Antibody recognition of a HigB family toxin

The target is a HigB family toxin from a type II toxin-antitoxin system of Burkholderiales. The site is mostly helical, combining a hydrophobic patch with charged and polar side chains, and it extends to the toxin's N-terminus. All structures and binding effects described here are computed predictions, and none has been measured.

Target sequence: MRVVGLGVLSAFCDKHADCRKWISNWIADAQASQWTTSHDIKERYPSASFLATNIVIFNVRGNEYRMEIQVAYNAGVVSIKWVGTHDQYTKRMR

Starting antibody Fv: VH: EVQLVQSGAEVKKPGSSVKVSCKASGGSFSSSTISWVRQAPGQGLEWMGGIIVRFGETNYAQKFQGRVTITADESTSTAYMELSSLRSEDTAVYYCARSVYKNYNYYVDSWGQGTLVTVSS VL: NFMLTQPHSVSESPGKTVTISCTRSSGGISGDFIYWYQQRPGSAPTTVIYRDDKRRSGVPDRFSGSIDSSSNSASLTISGLKTEDEADYYCQSLDIFKYIIVFGGGTKLTVL

Folding the sequences together gives this model.
């Protein structure tokens, strides 16, 4: 998958250095992967939540942070939409 | 097991260009990143740049920006590094290295044998 | 960009323990994964440690990696030194957001 929106992740990791290694590894995994369905993502990341088939919420460092992405399965592109703390995510989903 | 086989040694004149090849065998070339690393005589390892093969997306060390071009051909499983405007300081062994994501780990799993490029007047 | 600084050389007797340091000039050492490579004379480098402290398959367990945030450094530790461990050792880090790979200057290990 091509990953778009790394600036959002970079800005967050500058403030939350403890998530940097998890996110770094996720980027490497996504770039090495060809996710063609939501099942491919759920199989690799069983704790991921789906707001829609193409909108995925990852648990970063267990329950510390959340990362929302949008997937264009046919184009092979992942867009970083948002990243934040668990509390910020709870307020966002109100 | 993936093996990286590089093109042979070259002798070049200052101001010319060199293009080194790196052929991968026995692995998934398209899902890898190929890096180019050089080592001048008696010196350490110096990263030049790399390519994410599937996307053709390149990143270059600032020192080499504008002089280095890294490409990949998926049909031949071959990466290339071209260095232009050669100087005597570019005399080095040039390595390719393959990075993979495997078992939730990202690391270099293979190095080419190296290609000696000698730049002399 | 940041730099990784290693001692130019270290030496120790067979059977002893040596530690090779890798100090990061700016930003936190614990923010990016550290990798260690061994290079014997006339040979290409080989990976010995990846992701701070994980040994590559086939690497003896007397090789270990560690991170020390207080000194902003990583370390490669080799216990039970053998003459075959005589080589150059390089640390390496990756800035994933800039796609920049940085090598340390390298350390020549002599086993006397």
């Amino acid at each position: 998958m091509r990953v778009v929106g790394l600036g959002v992740l970079s800005a967050f990791c500058d403030k939350h250095a403890d998530c940097r290694k998890w996110i770094s590894n996720w980027i490497a995994d996504a770039q090495a992967s060809q996710w063609t369905t939501s099942h491919d993502i759920k199989e690799r990341y069983p704790s991921a939540s789906f707001l829609a088939t193409n909108i995925v919420i990852f648990n970063v460092r267990g329950n510390e942070y959340r990362m929302e992405i949008q997937v264009a399965y046919n184009a092979g592109v992942v867009s970083i939409k948002w990243v934040g703390t668990h509390d910020q995510y709870t307020k966002r989903m109100r | 097991e993936v093996q990286l086989v590089q093109s042979g040694a070259e002798v070049k004149k200052p101001g010319s260009s060199v293009k080194v090849s790196c052929k991968a065998s026995g692995g998934s070339f398209s899902s890898s990143t190929i890096s180019w690393v050089r080592q001048a005589p008696g010196q350490g390892l110096e990263w030049m740049g790399g390519i994410i093969v599937r996307f053709g997306e390149t990143n270059y060390a600032q020192k080499f920006q504008g002089r280095v071009t890294i490409t990949a051909d998926e049909s031949t499983s071959t990466a290339y590094m071209e260095l232009s405007s050669l100087r005597s300081e570019d005399t080095a062994v040039y390595y390719c290295a393959r990075s993979v994501y495997k078992n939730y780990n990202y690391y270099v799993d293979s190095w080419g044998q190296g290609t000696l490029v000698t730049v002399s007047s | 960009n940041f730099m990784l600084t290693q001692p130019h050389s270290v030496s120790e007797s067979p059977g002893k323990t040596v530690t090779i340091s890798c100090t990061r000039s700016s930003g936190g050492i614990s923010g990016d994964f550290i990798y260690w490579y061994q290079q014997r004379p006339g040979s290409a480098p080989t990976t010995v440690i990846y992701r701070d402290d994980k040994r590559r398959s086939g690497v003896p367990d007397r090789f270990s990696g560690s991170i020390d945030s207080s000194s902003n450094s990583a370390s490669l530790t080799i216990s039970g030194l053998k003459t075959e461990d005589e080589a150059d050792y390089y640390c390496q880090s990756l800035d994933i957001f800039k796609y920049i790979i940085v090598f340390g200057g390298g350390t020549k290990l002599t086993v006397l």

Numbering is sequential along each chain. Antibody residues carry the label VH or VL, and unlabelled residues belong to the toxin.

At the start, VL Asp32 and VL Asp95 form salt bridges with Arg20, and VL Asp52 pairs with Lys21. VL Phe97 covers the patch around Leu9, Cys13, Ile23 and Ile27. VH Tyr101 lies across Ala28, Asp29 and Ala32, while VH Arg54 hydrogen-bonds to the backbone of Gln31 and Ala32. This design is the initial running best, and each candidate is built on the running best and compared with it.

The first candidate has glutamine in place of VH Asn105 and glutamate in place of VL Gly31, and is predicted to leave binding about the same. The glutamine, in CDR-H3, only grazes Asn25. The glutamate, in CDR-L1, rests against Ala17, whereas glycine brushes Arg20 and Lys21. Neither swap is kept.

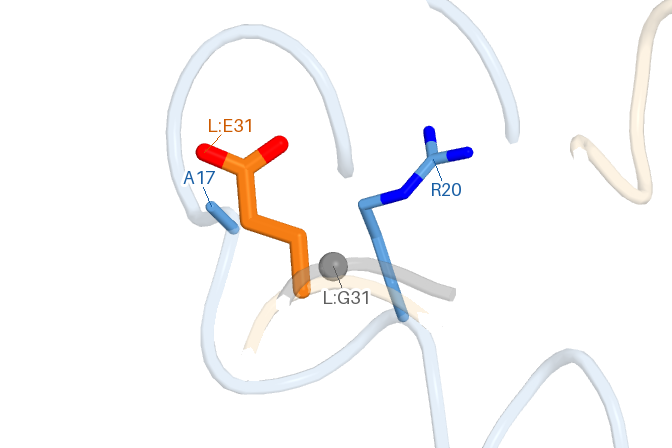
Glutamate in place of VL Gly31 near Ala17 and Arg20, with the old residue gray, the new one orange and the toxin's residues blue. Dashes in these pictures mark polar contacts in a single prediction; only those that persist from model to model count as bonds in the text.

Aspartate in place of VH Phe55, with lysine in place of VH Tyr101, is predicted to weaken binding greatly. The phenylalanine lies against Met1, Arg2 and Gln31, and the tyrosine supplements its packing with hydrogen bonds to Asn25 and Arg44. The candidate cannot be placed reliably on the toxin, perhaps because charged side chains substitute poorly for these broad rings.

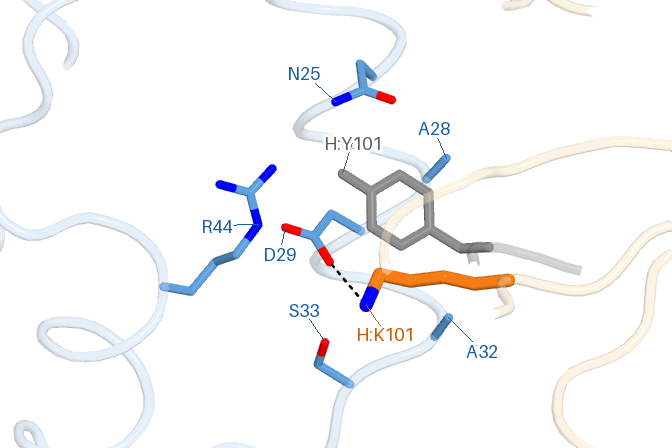
Lysine in place of VH Tyr101, with Asn25, Ala28, Asp29, Ala32 and Arg44.

The next candidate carries phenylalanine in place of VH Ile52, isoleucine in place of VL Phe97 and tyrosine in place of VL Ile101. It is predicted to strengthen binding. VH Phe52 makes fuller contact with Gln31, while VL Tyr101 has no lasting partner. In CDR-L3, VL Ile97 covers less than the ring it replaces but retains Leu9, Cys13 and Ile23, and neighbouring VL Lys98 now meets Ser10 and forms a salt bridge with Asp14. That pairing may help offset the loss of the VH Phe55 contact with Gln31 and the VH Tyr101 bond to Arg44. All three swaps enter the running best.

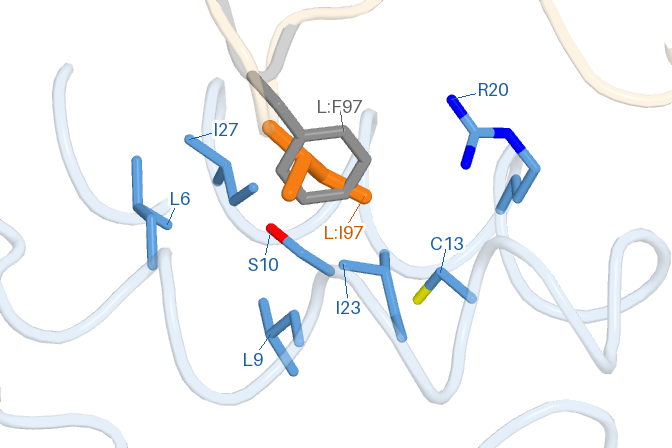
Isoleucine in place of VL Phe97, with Leu9, Ser10, Cys13, Arg20, Ile23 and Ile27.

Leucine in place of VH Phe55 and serine in place of VL Gly31 are together predicted to weaken binding sharply. The leucine, in CDR-H2, holds Arg2 but loses Met1, suggesting that the ring's reach matters. Serine touches the toxin as lightly as glycine does. Elsewhere, VL Phe33 parts from Asn25 and VL Lys98 from Ser10.

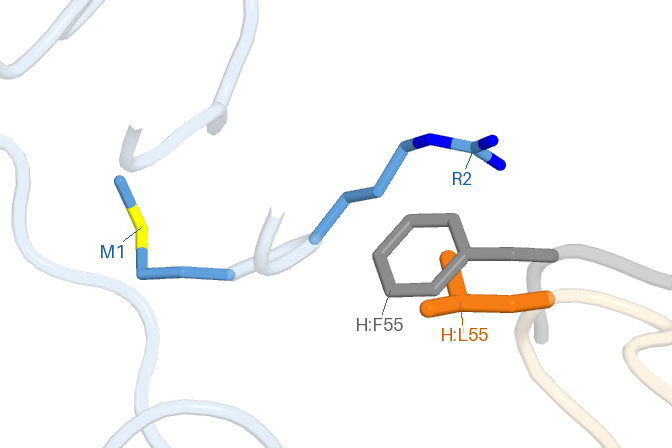
Leucine in place of VH Phe55, beside Met1 and Arg2.

Within CDR-L1, a candidate puts arginine in place of VL Gly31, threonine in place of VL Asp32 and serine in place of VL Phe33. This is predicted to weaken binding severely, and no dependable complex emerges. The swaps remove an acid paired with Arg20 and a ring resting on Lys21 and Asn25. Adding positive charge beside these basic residues probably compounds the loss.

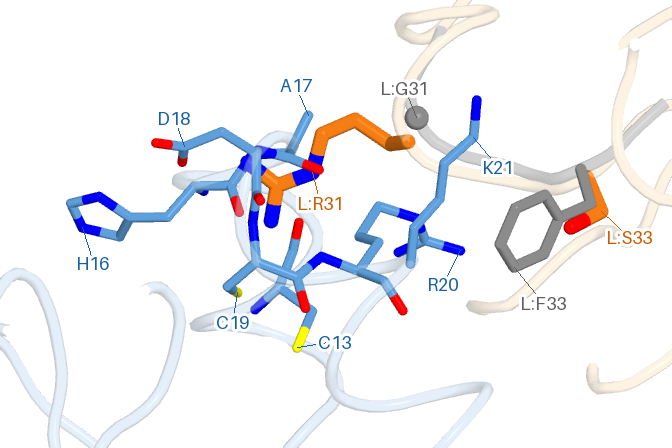
Arginine in place of VL Gly31 and serine in place of VL Phe33, overlaid on the earlier pose near Ala17, Arg20 and Lys21.

Combining glutamine in place of VH Arg54 with glutamate in place of VL Phe33 is predicted to weaken binding greatly. In the running best, the arginine only skims Met1 and the stretch from Gln31 to Gln34, so the ring's packing against Lys21 and Asn25 is the more visible loss. The new arrangement is uncertain, however, and either swap could be responsible.

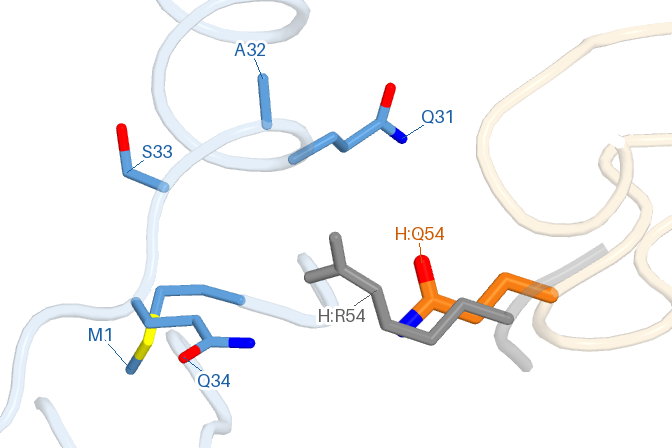
Glutamine in place of VH Arg54, with Met1 and Gln31 through Gln34.

Another candidate has tyrosine in place of VH Arg54 and leucine in place of VL Lys98, a pairing predicted to weaken binding steeply. Leucine cannot reproduce the lysine's salt bridge with Asp14, which offers a plausible cause, although there is no trustworthy pose in which to examine the new side chains.

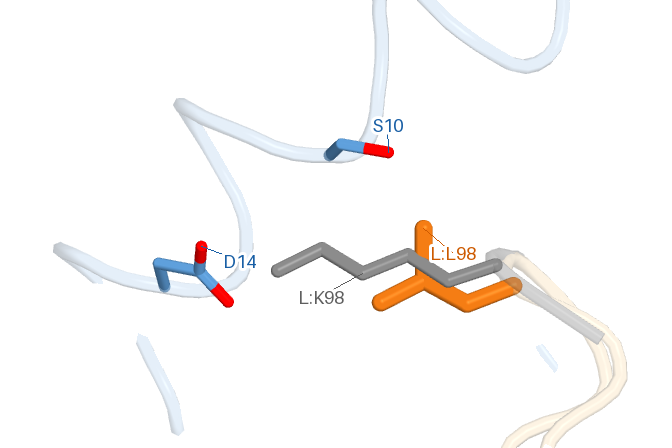
Leucine in place of VL Lys98, near Ser10 and Asp14.

Serine in place of VH Arg54, aspartate in place of VH Glu57 and glutamine in place of VL Phe33 are predicted to weaken binding greatly. The antibody adopts a different pose. Whereas VH Glu57 pairs with Arg2, the shorter aspartate lies along Ala72 to Asn74, bonding to the backbone there. VL Gln33 meets Leu51 and the backbone of Phe50, and VH Ser54 has no stable partner. These new contacts apparently do not make up for the old ones.

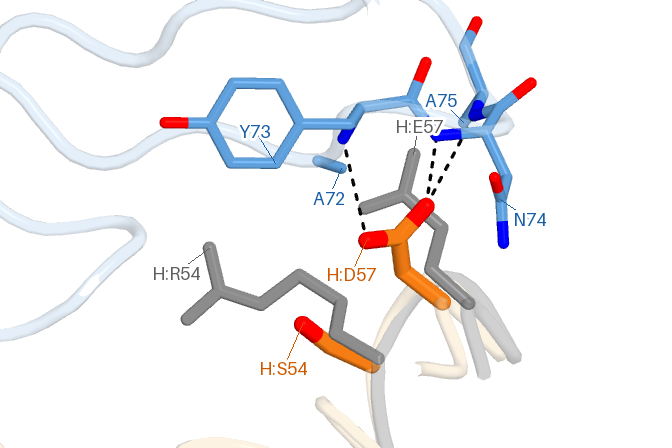
Aspartate in place of VH Glu57 and serine in place of VH Arg54, with the old antibody overlaid on the new pose and Ala72 through Ala75 drawn.

A candidate with aspartate in place of VH Asn103 and phenylalanine in place of VL Leu94 is predicted to strengthen binding. These positions, in CDR-H3 and CDR-L3 respectively, make no persistent contact with the toxin before or after. VL Ile97 even loses Ile23, and VL Lys98 loses Ser10, so the contacts do not explain the gain. Both swaps are carried forward.

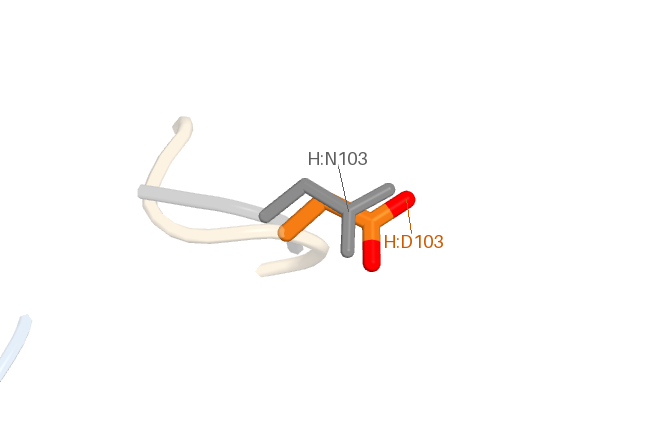
Aspartate in place of VH Asn103, with no toxin residue close enough to draw.

Isoleucine in place of VH Phe52, glycine in place of VL Ser30 and glutamate in place of VL Lys98 are jointly predicted to weaken binding. Contact with Gln31 fades, while glycine preserves the backbone hydrogen bond to Lys21. The glutamate bonds to Ser10 but forfeits the salt bridge with Asp14, making the charge reversal a likely contributor.

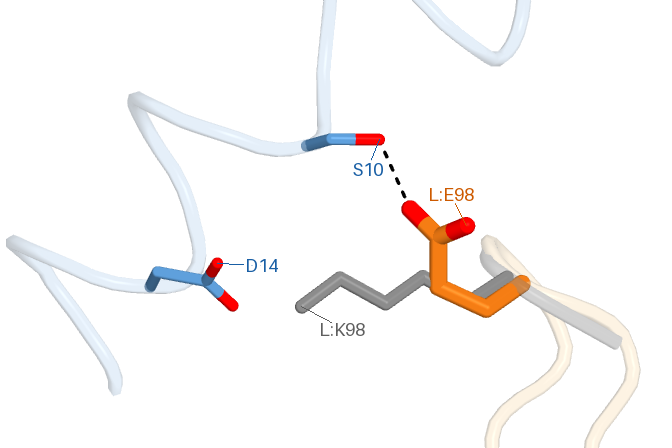
Glutamate in place of VL Lys98, near Ser10 and Asp14.

Putting glutamate in place of both VH Phe55 and VL Phe33 is predicted to weaken binding severely. The VH ring covers Met1 and Arg2, and the VL ring covers Lys21 and Asn25. Although each acid might seem suited to its basic neighbour, no credible pose results. Arginine and lysine also have long hydrocarbon stems, which may favor an aromatic partner here.

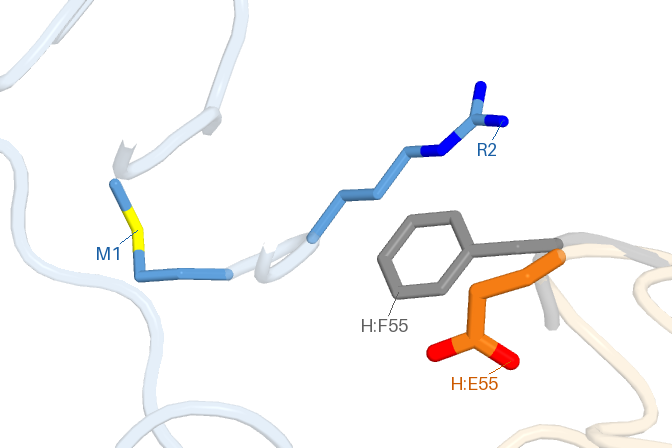
Glutamate in place of VH Phe55, overlaid on the earlier pose beside Met1 and Arg2.

The next candidate has threonine in place of VH Arg54, phenylalanine in place of VH Tyr101 and lysine in place of VL Asp52. It is predicted to weaken binding greatly, and its placement is unresolved. The arginine only brushes Gln34, but phenylalanine lacks the hydroxyl that can bond to Asp29. In CDR-L2, lysine removes the salt bridge with Lys21 and may repel that residue.

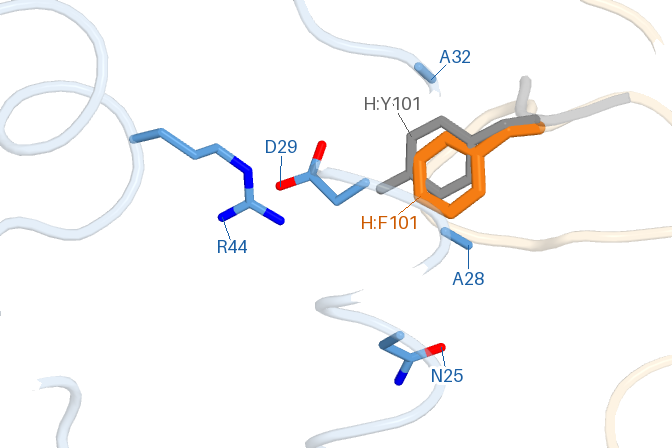
Phenylalanine in place of VH Tyr101, overlaid on the earlier pose with Asn25, Ala28, Asp29, Ala32 and Arg44.

In CDR-H3, aspartate in place of VH Tyr104 and valine in place of VH Tyr106 are predicted to weaken binding. The aspartate trades packing against Arg44 for a salt bridge, the valine scarcely reaches Ala28, and VL Ile97 picks up Ser10. An ion pair must pay for displacing water, and this one may be worth less than the lost aromatic surfaces.

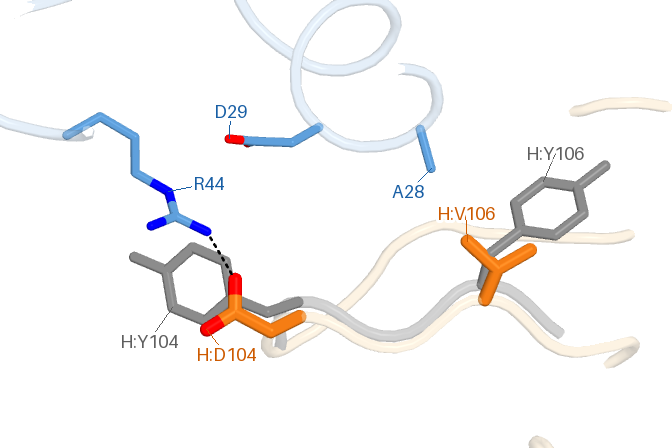
Aspartate in place of VH Tyr104 and valine in place of VH Tyr106, with Ala28, Asp29 and Arg44.

Isoleucine in place of VH Phe52, this time with lysine in place of VL Arg51, is predicted to strengthen binding. The isoleucine only grazes Gln31, and the lysine keeps the CDR-L2 hydrogen bond to Asn25. The gains lie elsewhere: the VL Gly31 backbone bonds to Arg20, VL Ile96 reaches Ala28, and VL Ile97 recovers Ile23. VL may be seated more snugly, though neither swap can take sole credit. This becomes the running best.

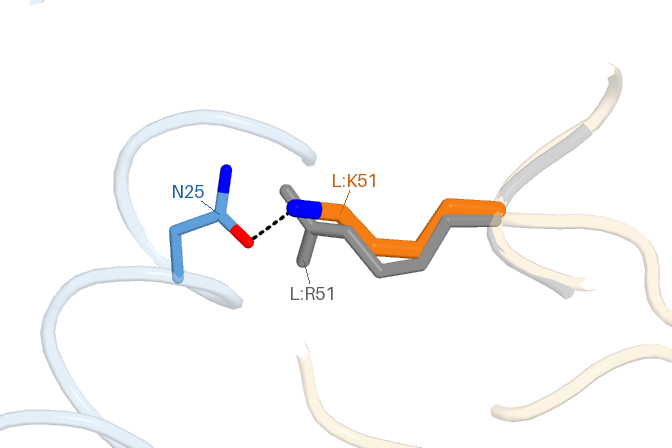
Lysine in place of VL Arg51, beside Asn25.

With glycine in place of VL Ser30, tyrosine in place of VL Phe33 and arginine in place of VL Lys51, predicted binding is essentially unchanged. Glycine and arginine maintain the bonds to Lys21 and Asn25, and tyrosine keeps the ring's packing while adding a hydrogen bond to Asn25. This may balance the loss of the contacts from VL Gly31 to Arg20 and from VL Ile96 to Ala28. The running best stands.

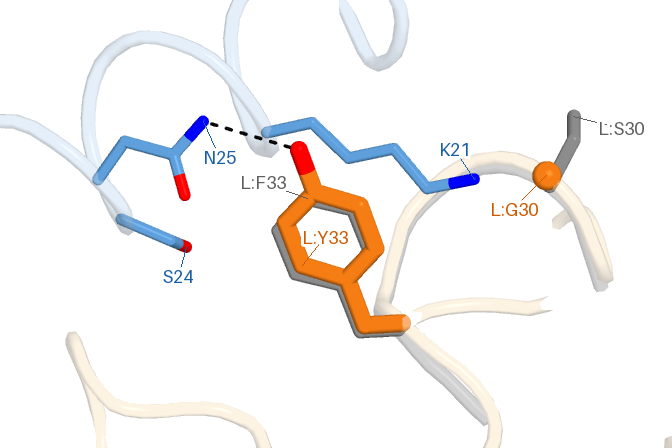
Tyrosine in place of VL Phe33 and glycine in place of VL Ser30, with Lys21, Ser24 and Asn25.

Leucine in place of VH Arg54 and glutamine in place of VL Asp95 are predicted to weaken binding sharply. The leucine finds no steady partner, and the neutral glutamine reduces a salt bridge with Arg20 to a glancing touch. Arg20 also loses its bond to VL Gly31 and lies near the like charge of VL Arg24, suggesting poorer charge complementarity. Farther away, VH Tyr101 loses its bond to Asp29.

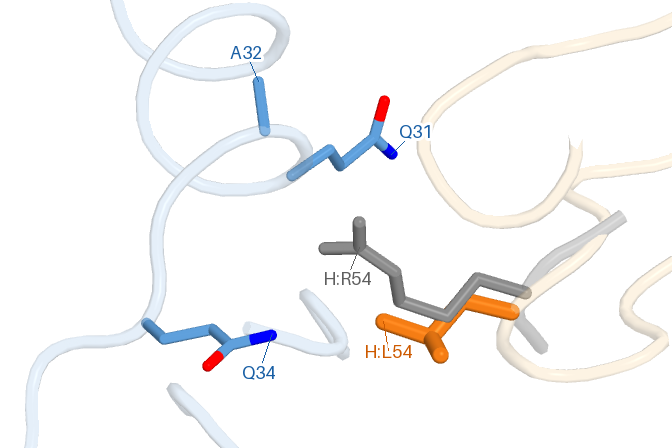
Leucine in place of VH Arg54, with Gln31, Ala32 and Gln34.

A candidate carrying glycine in place of VL Ser30 and phenylalanine in place of VL Ile97 is predicted to weaken binding. The backbone bond to Lys21 survives, and the ring extends its reach to Ser10, Arg20 and Ile27. Yet VL Lys98 no longer pairs with Asp14, so broader packing may come at the expense of the neighbouring salt bridge.

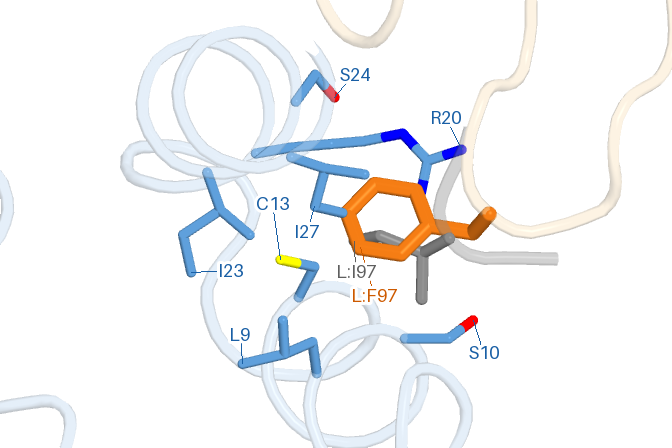
Phenylalanine in place of VL Ile97, with Leu9, Ser10, Cys13, Arg20, Ile23 and Ile27.

Proline in place of VH Phe55, aspartate in place of VH Tyr104 and leucine in place of VL Ile97 are predicted to weaken binding greatly. Proline still touches Arg2 but loses Met1, Gln31 and the backbone hydrogen bond to Arg2. The aspartate engages Asn25 and Arg44, and VH Tyr101 shifts toward those same residues, giving up Ala32 and its bond to Asp29. Leucine exchanges Ile23 for Ser10 and Ile27, and the salt bridge from VL Lys98 to Asp14 again disappears.

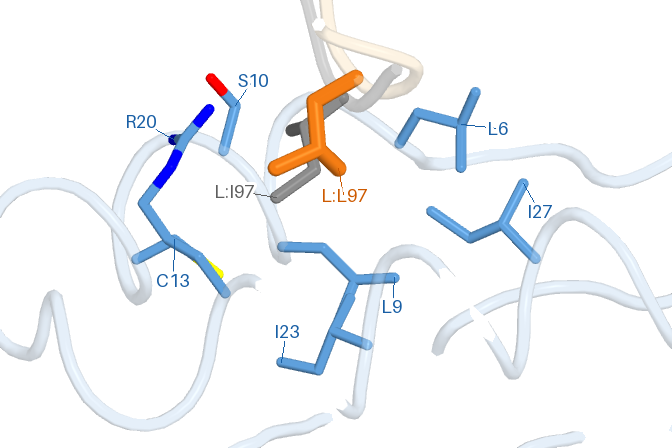
Leucine in place of VL Ile97, with Leu9, Ser10, Cys13, Ile23 and Ile27.

The best design overall is the candidate that introduces VL Lys51. Relative to the start, it also carries VH Asp103, VL Phe94, VL Ile97 and VL Tyr101, while VH Ile52 is restored. Together these swaps are predicted to strengthen binding greatly, and the interface is modelled with confidence.

Its sequence: VH: EVQLVQSGAEVKKPGSSVKVSCKASGGSFSSSTISWVRQAPGQGLEWMGGIIVRFGETNYAQKFQGRVTITADESTSTAYMELSSLRSEDTAVYYCARSVYKDYNYYVDSWGQGTLVTVSS VL: NFMLTQPHSVSESPGKTVTISCTRSSGGISGDFIYWYQQRPGSAPTTVIYKDDKRRSGVPDRFSGSIDSSSNSASLTISGLKTEDEADYYCQSFDIIKYIYVFGGGTKLTVL

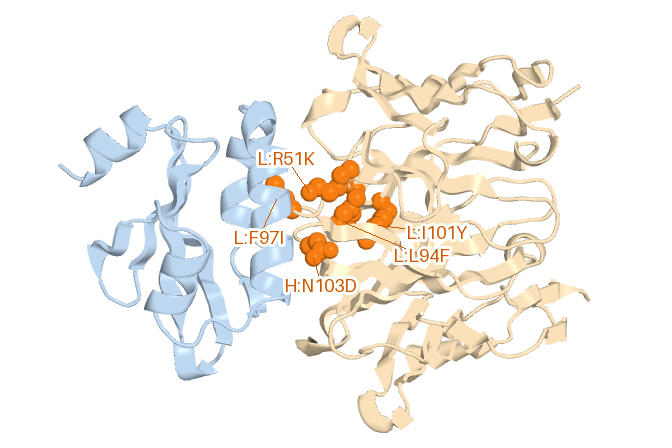
The whole final complex, with the toxin pale blue, the antibody pale orange and the side chains that differ from the start as orange spheres.

Against this toxin, the predictions favor matched charges around a compact hydrophobic contact. Acids at VL Asp32 and VL Asp95 face Arg20, VL Asp52 faces Lys21, and the basic VL Lys98 faces Asp14. VL Ile96 covers Ser24, Ile27 and Ala28, and VL Lys51 supplies a hydrogen bond to Asn25. VL Ile97 fits against Leu9, Cys13 and Ile23, and of the residues tried there, only isoleucine is accompanied by the Asp14 salt bridge.

The predictions also favor aromatic rings: VH Phe55 on Met1, Arg2 and Gln31, VH Tyr101 on Ala28, Asp29 and Ala32, VH Tyr104 on Arg44, VH Tyr106 on Ala28, and VL Phe33, or a tyrosine there, on Lys21 and Asn25. They disfavor trading these rings for small or charged side chains, and neutralizing or reversing the paired charges. VH Arg54 is prudent to retain despite its faint contacts, since every candidate without it is predicted to bind far more weakly. Because the swaps always come in groups, these preferences are inferences from recurring patterns.